The target is heat shock protein HspQ from Motilimonas.

Target sequence: MTHCKFHMGQLVEHQVHGYRGVIYGVDAAFNLAEQQYQHLLSSGENIMQPWYLVMVDDSNKLAYIAESNLLESDDHEHIRHPMLAYVFAHFNGERYFLNESIH

Starting minibinder sequence: MDARELVARIAAKARDLGIVEIVVRTSPRDPTRIEGIEVYVRDERAAERMRRYHESLGADPSLLTVYFPYLR

Structure prediction before any mutation:
């Protein structure tokens, strides 16, 4: 089992590109994002390291990024992304929380 | 091959291809539709491998752009 450094709703920064984002999926985690990741695994290939699905701040981009390229963000501003509200319901000033009304 | 399957195949080979990031641009009109795929690779050899893999899949060459990691 792969150790995951980051979690759902966590604010991150790309180590090379410098952009911020929010984790909305983890390929090694046993959570809702794993269901979305199942389409990527349908090719029969095994991914040997944690990769994260990230909503890129101030864009319509969704990034799939290896753990080694991410840092925890020290900038706690809101993420601006058109899909944000479909996944997250609440921001507490530090991280986002999943939409609990769908449960 | 559609764009979603292409992303899945690329992601599955990410380690072997030297990929450090995959960025999917979606349509403003429909966030579930993929308009483009940007692949960031470790070095020039990885870029050559990525382009050859994409070609071997027979996918639309205009869908995929290969970049090096840059400080910008």
């Amino acid at each position: 089992m792969t150790h995951c450094k980051f979690h759902m709703g966590q604010l991150v920064e790309h180590q090379v590109h410098g952009y911020r984002g929010v984790i909305y999926g983890v390929d090694a985690a046993f959570n809702l994002a794993e269901q979305q990741y199942q389409h990527l695994l349908s090719s029969g290939e095994n991914i040997m390291q944690p990769w994260y699905l990230v909503m890129v701040d101030d864009s319509n981009k969704l990034a799939y990024i290896a753990e080694s390229n991410l840092l925890e963000s020290d900038d706690h501003e809101h993420i601006r992304h058109p899909m944000l509200a479909y996944v997250f319901a609440h921001f507490n000033g530090e991280r986002y929380f999943l939409n609990e009304s769908i449960h | 091959m559609d764009a979603r399957e292409l992303v899945a195949r690329i992601a599955a080979k990410a380690r072997d291809l030297g990929i450090v990031e995959i960025v999917v641009r979606t349509s403003p009109r429909d966030p579930t539709r993929i308009e483009g795929i940007e692949v960031y690779v470790r070095d020039e050899r990885a870029a050559e491998r990525m382009r050859r893999y994409h070609e071997s899949l027979g996918a639309d060459p205009s869908l995929l752009t290969v970049y090096f990691p840059y400080l910008r």

All structures and binding outcomes here are computational predictions, and none comes from an experiment.

The first variant changes binder proline 28 to glutamine, in a loop. The starting design cannot be placed reliably on the target, so the proline has no contacts to report. Once this substitution is made, the binder is predicted to grip the target about as tightly as before. Gln28 only grazes the target's Asn60, probably too lightly to matter. The starting sequence remains the working design.

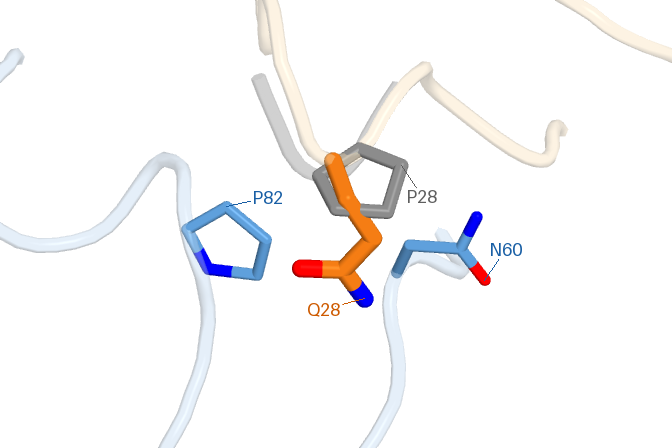
Proline 28 to glutamine near target Asn60 and Pro82, with the old binder laid onto the new pose, the old side chain gray, the new one orange and target residues blue. Here and below, any dashes link polar atoms that lie close in one sampled model; only those that persist from model to model count as bonds in the text.

Next comes isoleucine 22 to leucine, in the binder's first strand, again with no known contacts beforehand. The predicted binding is a regression from the working design. This variant also lacks a dependable pose, so contacts cannot explain the loss, and Ile22 stays.

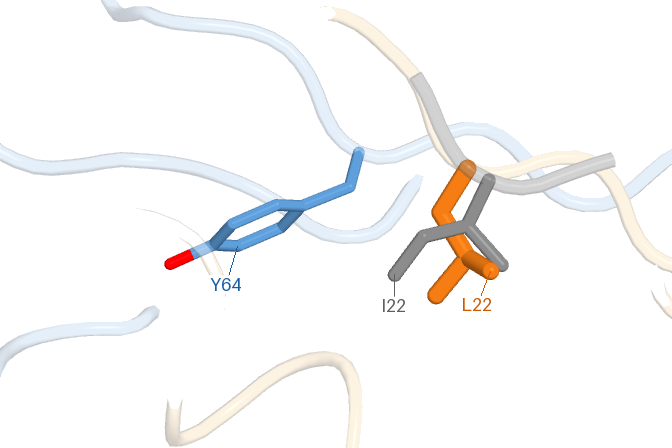
Isoleucine 22 to leucine, overlaid beside target Tyr64.

Isoleucine 19 to arginine puts a positive charge at a hydrophobic binder loop position that has no assigned partner. One would expect this variant to bind more weakly than the working design. Its placement on the target is uncertain, which leaves the cause open. Ile19 is kept.

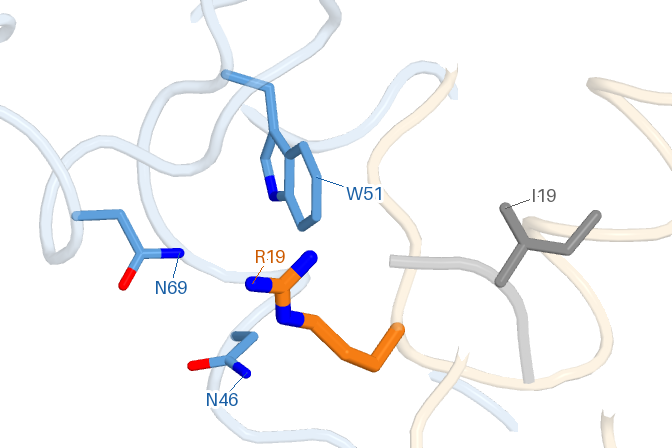
Isoleucine 19 to arginine, overlaid near target Asn46, Trp51 and Asn69.

Three substitutions come together: valine 7 to asparagine and arginine 15 to glutamine in the binder's first helix, and glutamate 21 to tyrosine in its first strand. None of the old residues has established contacts. Under this variant, interaction with the target is predicted to be disfavoured. No trustworthy complex emerges, and the loss cannot be assigned to any one change. All three are dropped.

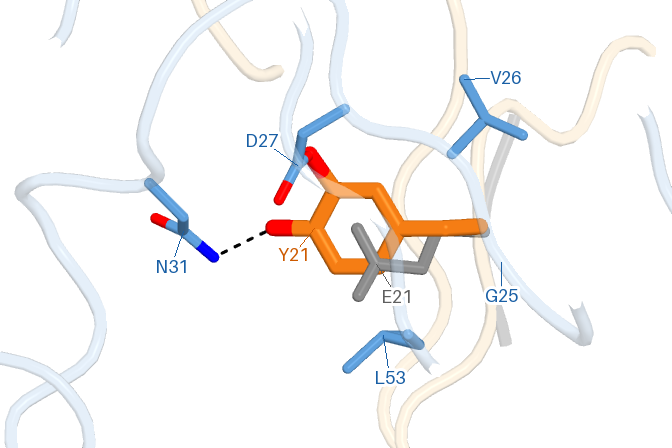
Glutamate 21 to tyrosine, overlaid near target Val26, Asp27, Asn31 and Leu53.

Threonine 26 to isoleucine replaces a small polar residue in the binder's first strand, whose contacts are likewise undefined. With this substitution, the modelled binder appears to bind far more tightly. It now has a credible pose, in which Ile26 makes a backbone-to-backbone hydrogen bond with target Asn60 and rests against target Asn60, Leu62, Pro82 and Met83. Both threonine and isoleucine are beta-branched and suit a strand, but the larger, nonpolar side chain probably fits this mostly hydrophobic patch better. The variant becomes the working design.

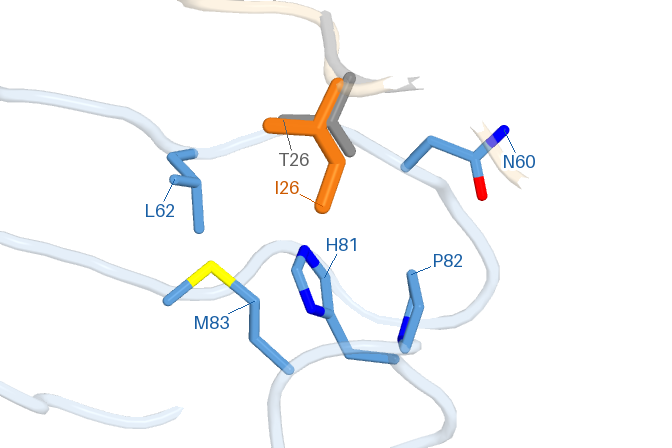
Threonine 26 to isoleucine, overlaid among target Asn60, Leu62, Pro82 and Met83.

In the same binder strand, the next substitution is glutamate 21 to aspartate. Glu21 hydrogen-bonds to the target's His14 and Tyr19 and lies against its Ile65. The prediction is that this substitution greatly weakens binding. The binder no longer settles into a reliable position. Aspartate keeps the charge but is one methylene shorter, suggesting that the carboxylate needs glutamate's reach to meet its partners. Glu21 is retained.

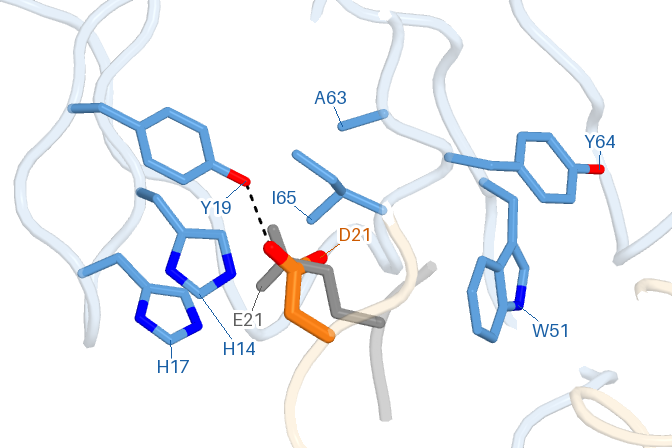
Glutamate 21 to aspartate, with target His14, Tyr19 and Ile65.

Another variant combines alanine 8 to leucine and arginine 15 to asparagine in the binder's first helix with isoleucine 19 to leucine in the following loop. The old contacts are faint: Ala8 with target Tyr37, Arg15 with target Gly44 and Asn46, and Ile19 with target Trp51. Once these changes are made, the binder is expected to grip more loosely than the working design does. Leu8 lies against target Leu32, Ala33 and Tyr37, Asn15 has no lasting partner, and Leu19 makes a backbone hydrogen bond to target Asn46. Binder Ala11 gains packing with target Phe30, while binder Ile22 loses its packing with target Tyr64. The new contacts may come at the strand's expense, though no single substitution can be blamed. None is kept.

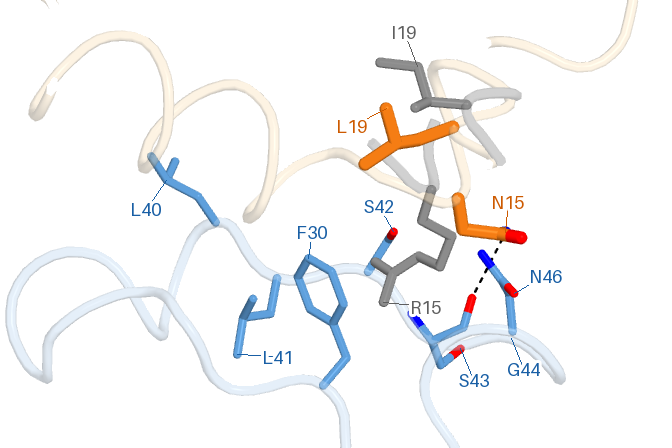
Arginine 15 to asparagine and isoleucine 19 to leucine, near target Leu40, Leu41, Gly44 and Asn46.

Arginine 4 to tryptophan alters an early position in the binder's first helix, where the arginine makes no consistent contact. The computed binding is an improvement on the working design. Trp4 nestles against target Phe30, Asn31, Glu34 and Tyr37. Elsewhere, binder Asp2 gains a hydrogen bond to target Tyr37, and binder Ala14 and Ile22 meet target Trp51 and Phe30, respectively. The broad indole ring plausibly covers this partly aromatic surface and helps seat the helix. Trp4 is carried forward alongside Ile26.

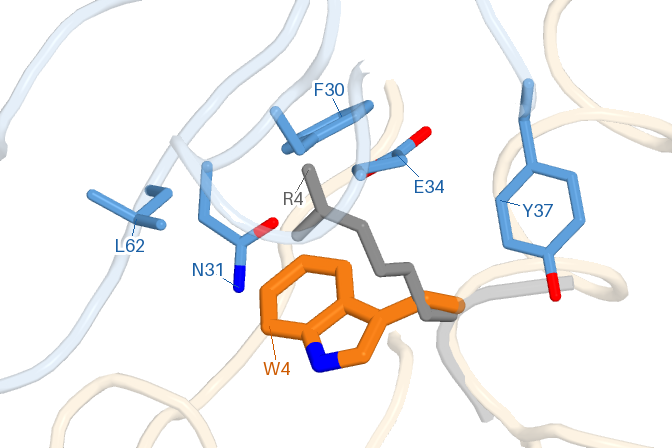
Arginine 4 to tryptophan, overlaid beside target Phe30, Asn31, Glu34 and Tyr37.

Tyrosine 70 to phenylalanine removes a hydroxyl from a binder loop residue that touches target His14, Val16 and His17. One would expect this variant to bind about as tightly as the working design. Phe70 has no persistent contact with the target, so the tyrosine's packing seems to contribute little. The working design keeps Tyr70.

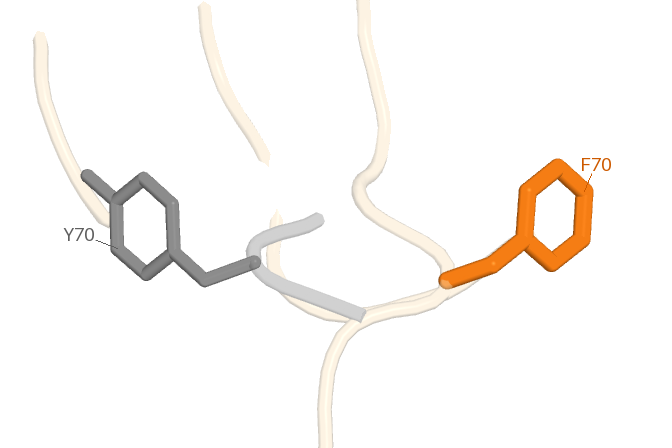
Tyrosine 70 to phenylalanine in overlay, with no target residue near enough to draw.

Proline 28 to arginine returns to the binder loop where the proline now brushes target Asn60 and Pro82. Under this variant, the modelled interaction is essentially unaffected. Arg28 makes fuller contact with Asn60, but apparently gains little from it. The substitution is not adopted here.

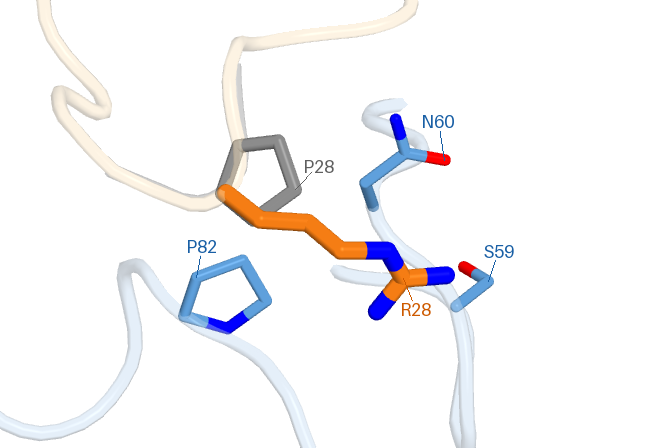
Proline 28 to arginine, with target Ser59, Asn60 and Pro82.

The next variant carries tryptophan 4 to tyrosine, isoleucine 26 to proline and threonine 32 to serine. In the binder's helix, Trp4 touches target Phe30, Asn31, Glu34 and Tyr37. In its strand, Ile26 bonds through the backbone to target Asn60 and contacts Asn60, Leu62 and Met83, while loop residue Thr32 skims target Asn31. With these substitutions, the binder appears in the prediction to bind far less tightly. Its pose becomes too uncertain to read. Proline lacks a backbone amide hydrogen and fits strands poorly, making it a likely cause, but its effect is not isolated. The variant is set aside.

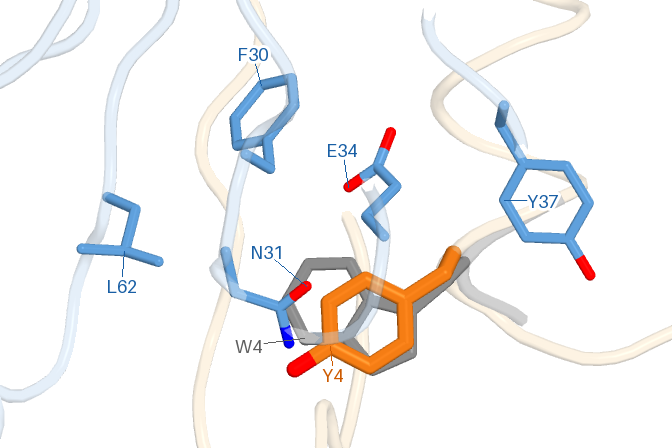
Tryptophan 4 to tyrosine, laid onto the earlier design's pose near target Phe30, Asn31, Glu34 and Tyr37.

Alanine 11 to leucine enlarges a residue in the binder's first helix that sits against target Tyr64. The expectation is that this sharply weakens binding. Leu11 reaches target Leu41 as well as Tyr64, but binder Trp4 loses target Phe30 and Asn31, and binder Val7 also loses Phe30. The extra bulk probably props the helix away from the surface, costing more than it adds. Ala11 stays.

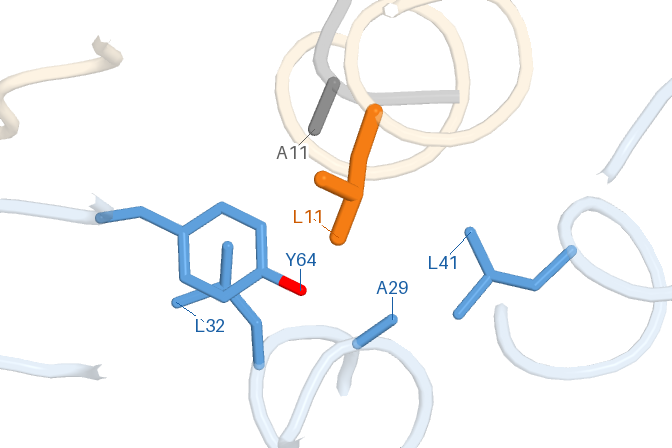
Alanine 11 to leucine, among target Ala29, Leu32, Leu41 and Tyr64.

Alanine 14 to arginine, in the binder's first helix, is tried with two loop substitutions, proline 28 to arginine and proline 31 to leucine. Ala14 contacts target Trp51, Pro28 lightly meets target Asn60 and Pro82, and Pro31 rests on target Met83 and Tyr86. Once all three are made, the binder is predicted to grip more tightly than the working design does. Arg14 forms a salt bridge with target Asp27 and lies along target Trp51 and Tyr64. Arg28 contacts target Asn60, and Leu31 covers target Pro82, Met83 and Tyr86. Since Arg28 alone made no clear difference, the gain probably comes from the long side chain of Arg14, the hydrophobic coverage of Leu31, or both. All three enter the working design.

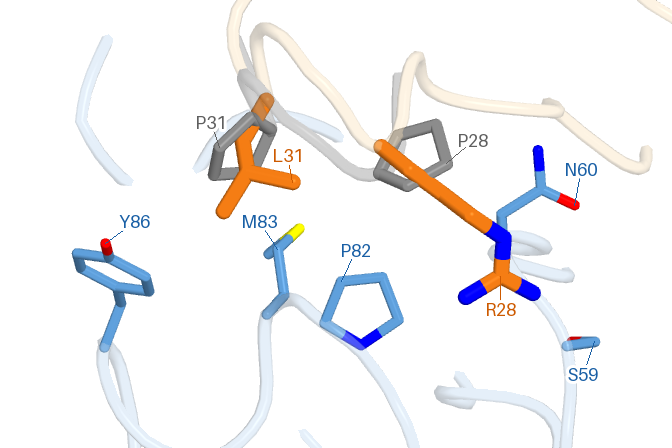
Proline 31 to leucine and proline 28 to arginine, with target Asn60, Pro82, Met83 and Tyr86.

Arginine 15 to glycine removes a side chain of the binder's first helix that leans on target Ile47. The computed binding shows no real change from the working design. Gly15 just reaches target Glu45, and binder Arg14 takes up contact with Ile47, which may offset the loss. Arg15 remains in place.

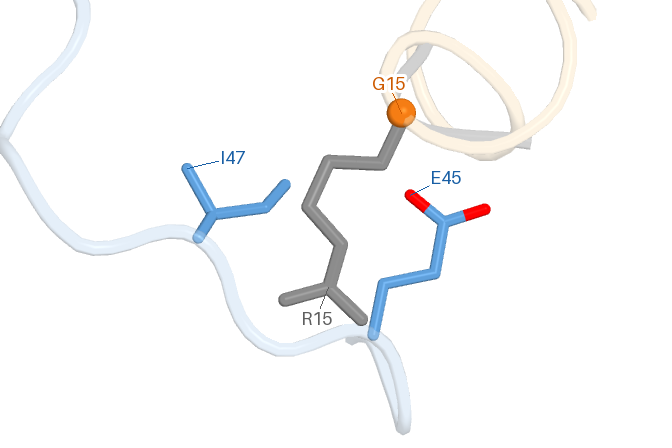
Arginine 15 to glycine, near target Glu45 and Ile47.

A further variant joins aspartate 2 to isoleucine, arginine 14 to lysine and isoleucine 26 to glutamate. Asp2, in the binder's opening loop, hydrogen-bonds to target Tyr37. Arg14 engages target Asp27, Trp51 and Tyr64, and Ile26 engages target Asn60, Leu62 and Met83. One would expect this variant to bind much more weakly than the working design. Ile2 has no stable contact, and Lys14 keeps the aromatic neighbours without the salt bridge. Glu26 retains the backbone bonds and still touches Leu62 and Met83, but stops packing against Asn60, while binder Leu31 loses target Pro82. A charge on that hydrophobic patch is plausibly costly, although the three effects cannot be separated. The working design stands.

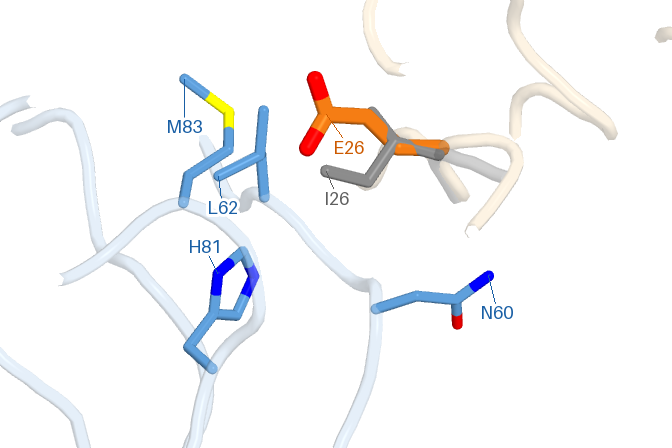
Isoleucine 26 to glutamate, overlaid near target Asn60, Leu62, His81 and Met83.

Isoleucine 22 to tyrosine changes a binder strand residue that fits against target Phe30 and Tyr64 and pairs with the backbone of Tyr64. Under this variant, interaction is predicted to be strongly disfavoured. Tyr22 keeps the bond and packing with Tyr64 but loses Phe30. Binder Glu21 gains packing with target His14, yet binder Asp2 loses its bond to target Tyr37, and binder Trp4 parts from target Phe30 and Asn31. The ring may be too large for this space, disturbing the nearby helix. Ile22 is kept.

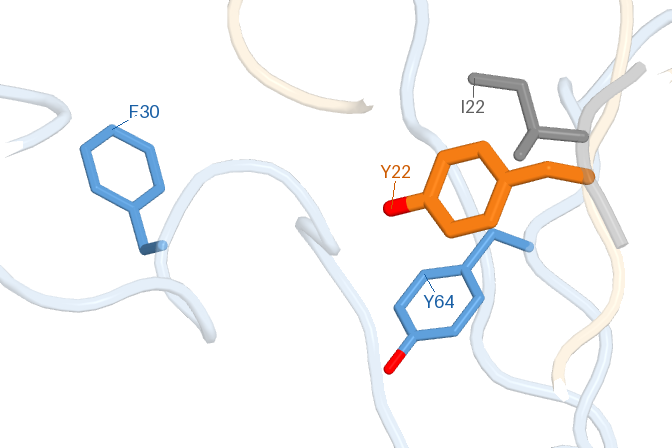
Isoleucine 22 to tyrosine, beside target Phe30 and Tyr64.

Glutamate 21 to leucine makes a binder strand position nonpolar where the glutamate bonds to target His14 and Tyr19 and touches target Ile65. With this substitution, the modelled binder appears to bind far less tightly. It adopts a different pose, with Leu21 against target Tyr37. Leucine's side chain cannot hydrogen-bond, and together with the aspartate result, this suggests that both polarity and length help hold the binder in position. Glu21 stays.

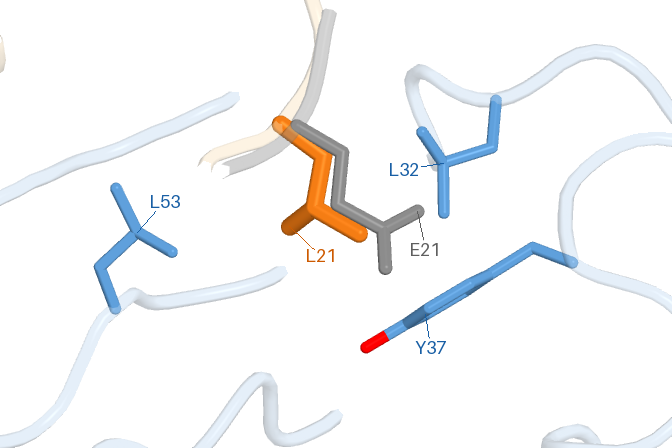
Glutamate 21 to leucine, with the old binder laid onto the new pose near target Leu32, Tyr37 and Leu53.

Arginine 28 to asparagine shortens the binder loop residue that contacts target Asn60. The prediction is that this leaves binding about unchanged. Asn28 only skims target Asn60 and Pro82, consistent with a tolerant position. The salt bridge between binder Arg14 and target Asp27 also disappears, which suggests that it is not essential. Arg28 is retained.

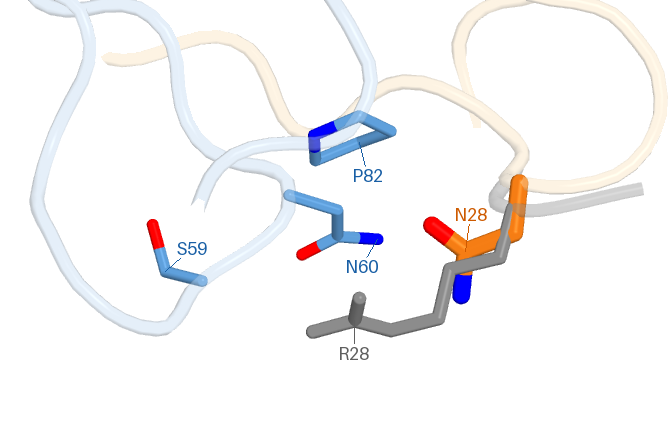
Arginine 28 to asparagine, with target Ser59, Asn60 and Pro82.

The best design overall carries arginine 4 to tryptophan, alanine 14 to arginine, threonine 26 to isoleucine, proline 28 to arginine and proline 31 to leucine. It is predicted to bind far better than the start, with a confidently modelled interface.

Final sequence: MDAWELVARIAAKRRDLGIVEIVVRISRRDLTRIEGIEVYVRDERAAERMRRYHESLGADPSLLTVYFPYLR

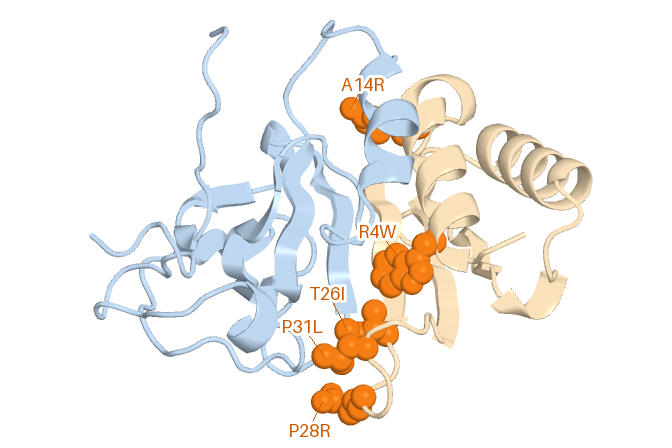
The whole final complex, with the target pale blue, the binder pale orange and side chains that differ from the start as orange spheres.

The predictions favour a binder whose first strand pairs with the target's backbone, through binder Ile22, Val24 and Ile26 opposite target Tyr64, Leu62 and Asn60. On that strand, they favour a branched hydrophobic side chain at position 26 against target Leu62 and Met83, isoleucine at 22 against target Phe30 and Tyr64, and glutamate at 21 to reach target His14 and Tyr19.

On the binder's helix, they favour a large aromatic at position 4 against target Phe30 and Tyr37, and a small residue at 11 facing target Tyr64. Binder Arg14 over target Trp51 and Tyr64, and binder Leu31 over target Pro82, Met83 and Tyr86, belong to a favourable combination whose individual shares are unknown. Binder positions 15, 28 and 70 tolerate the single substitutions tried.

The changes to avoid in the binder are shortening Glu21 or making it nonpolar, adding bulk at 11 or 22 and, on the less direct evidence of combined substitutions, placing proline or a negative charge at 26. A new local contact tends not to help predicted binding when it displaces the packing of binder Trp4 or Ile22.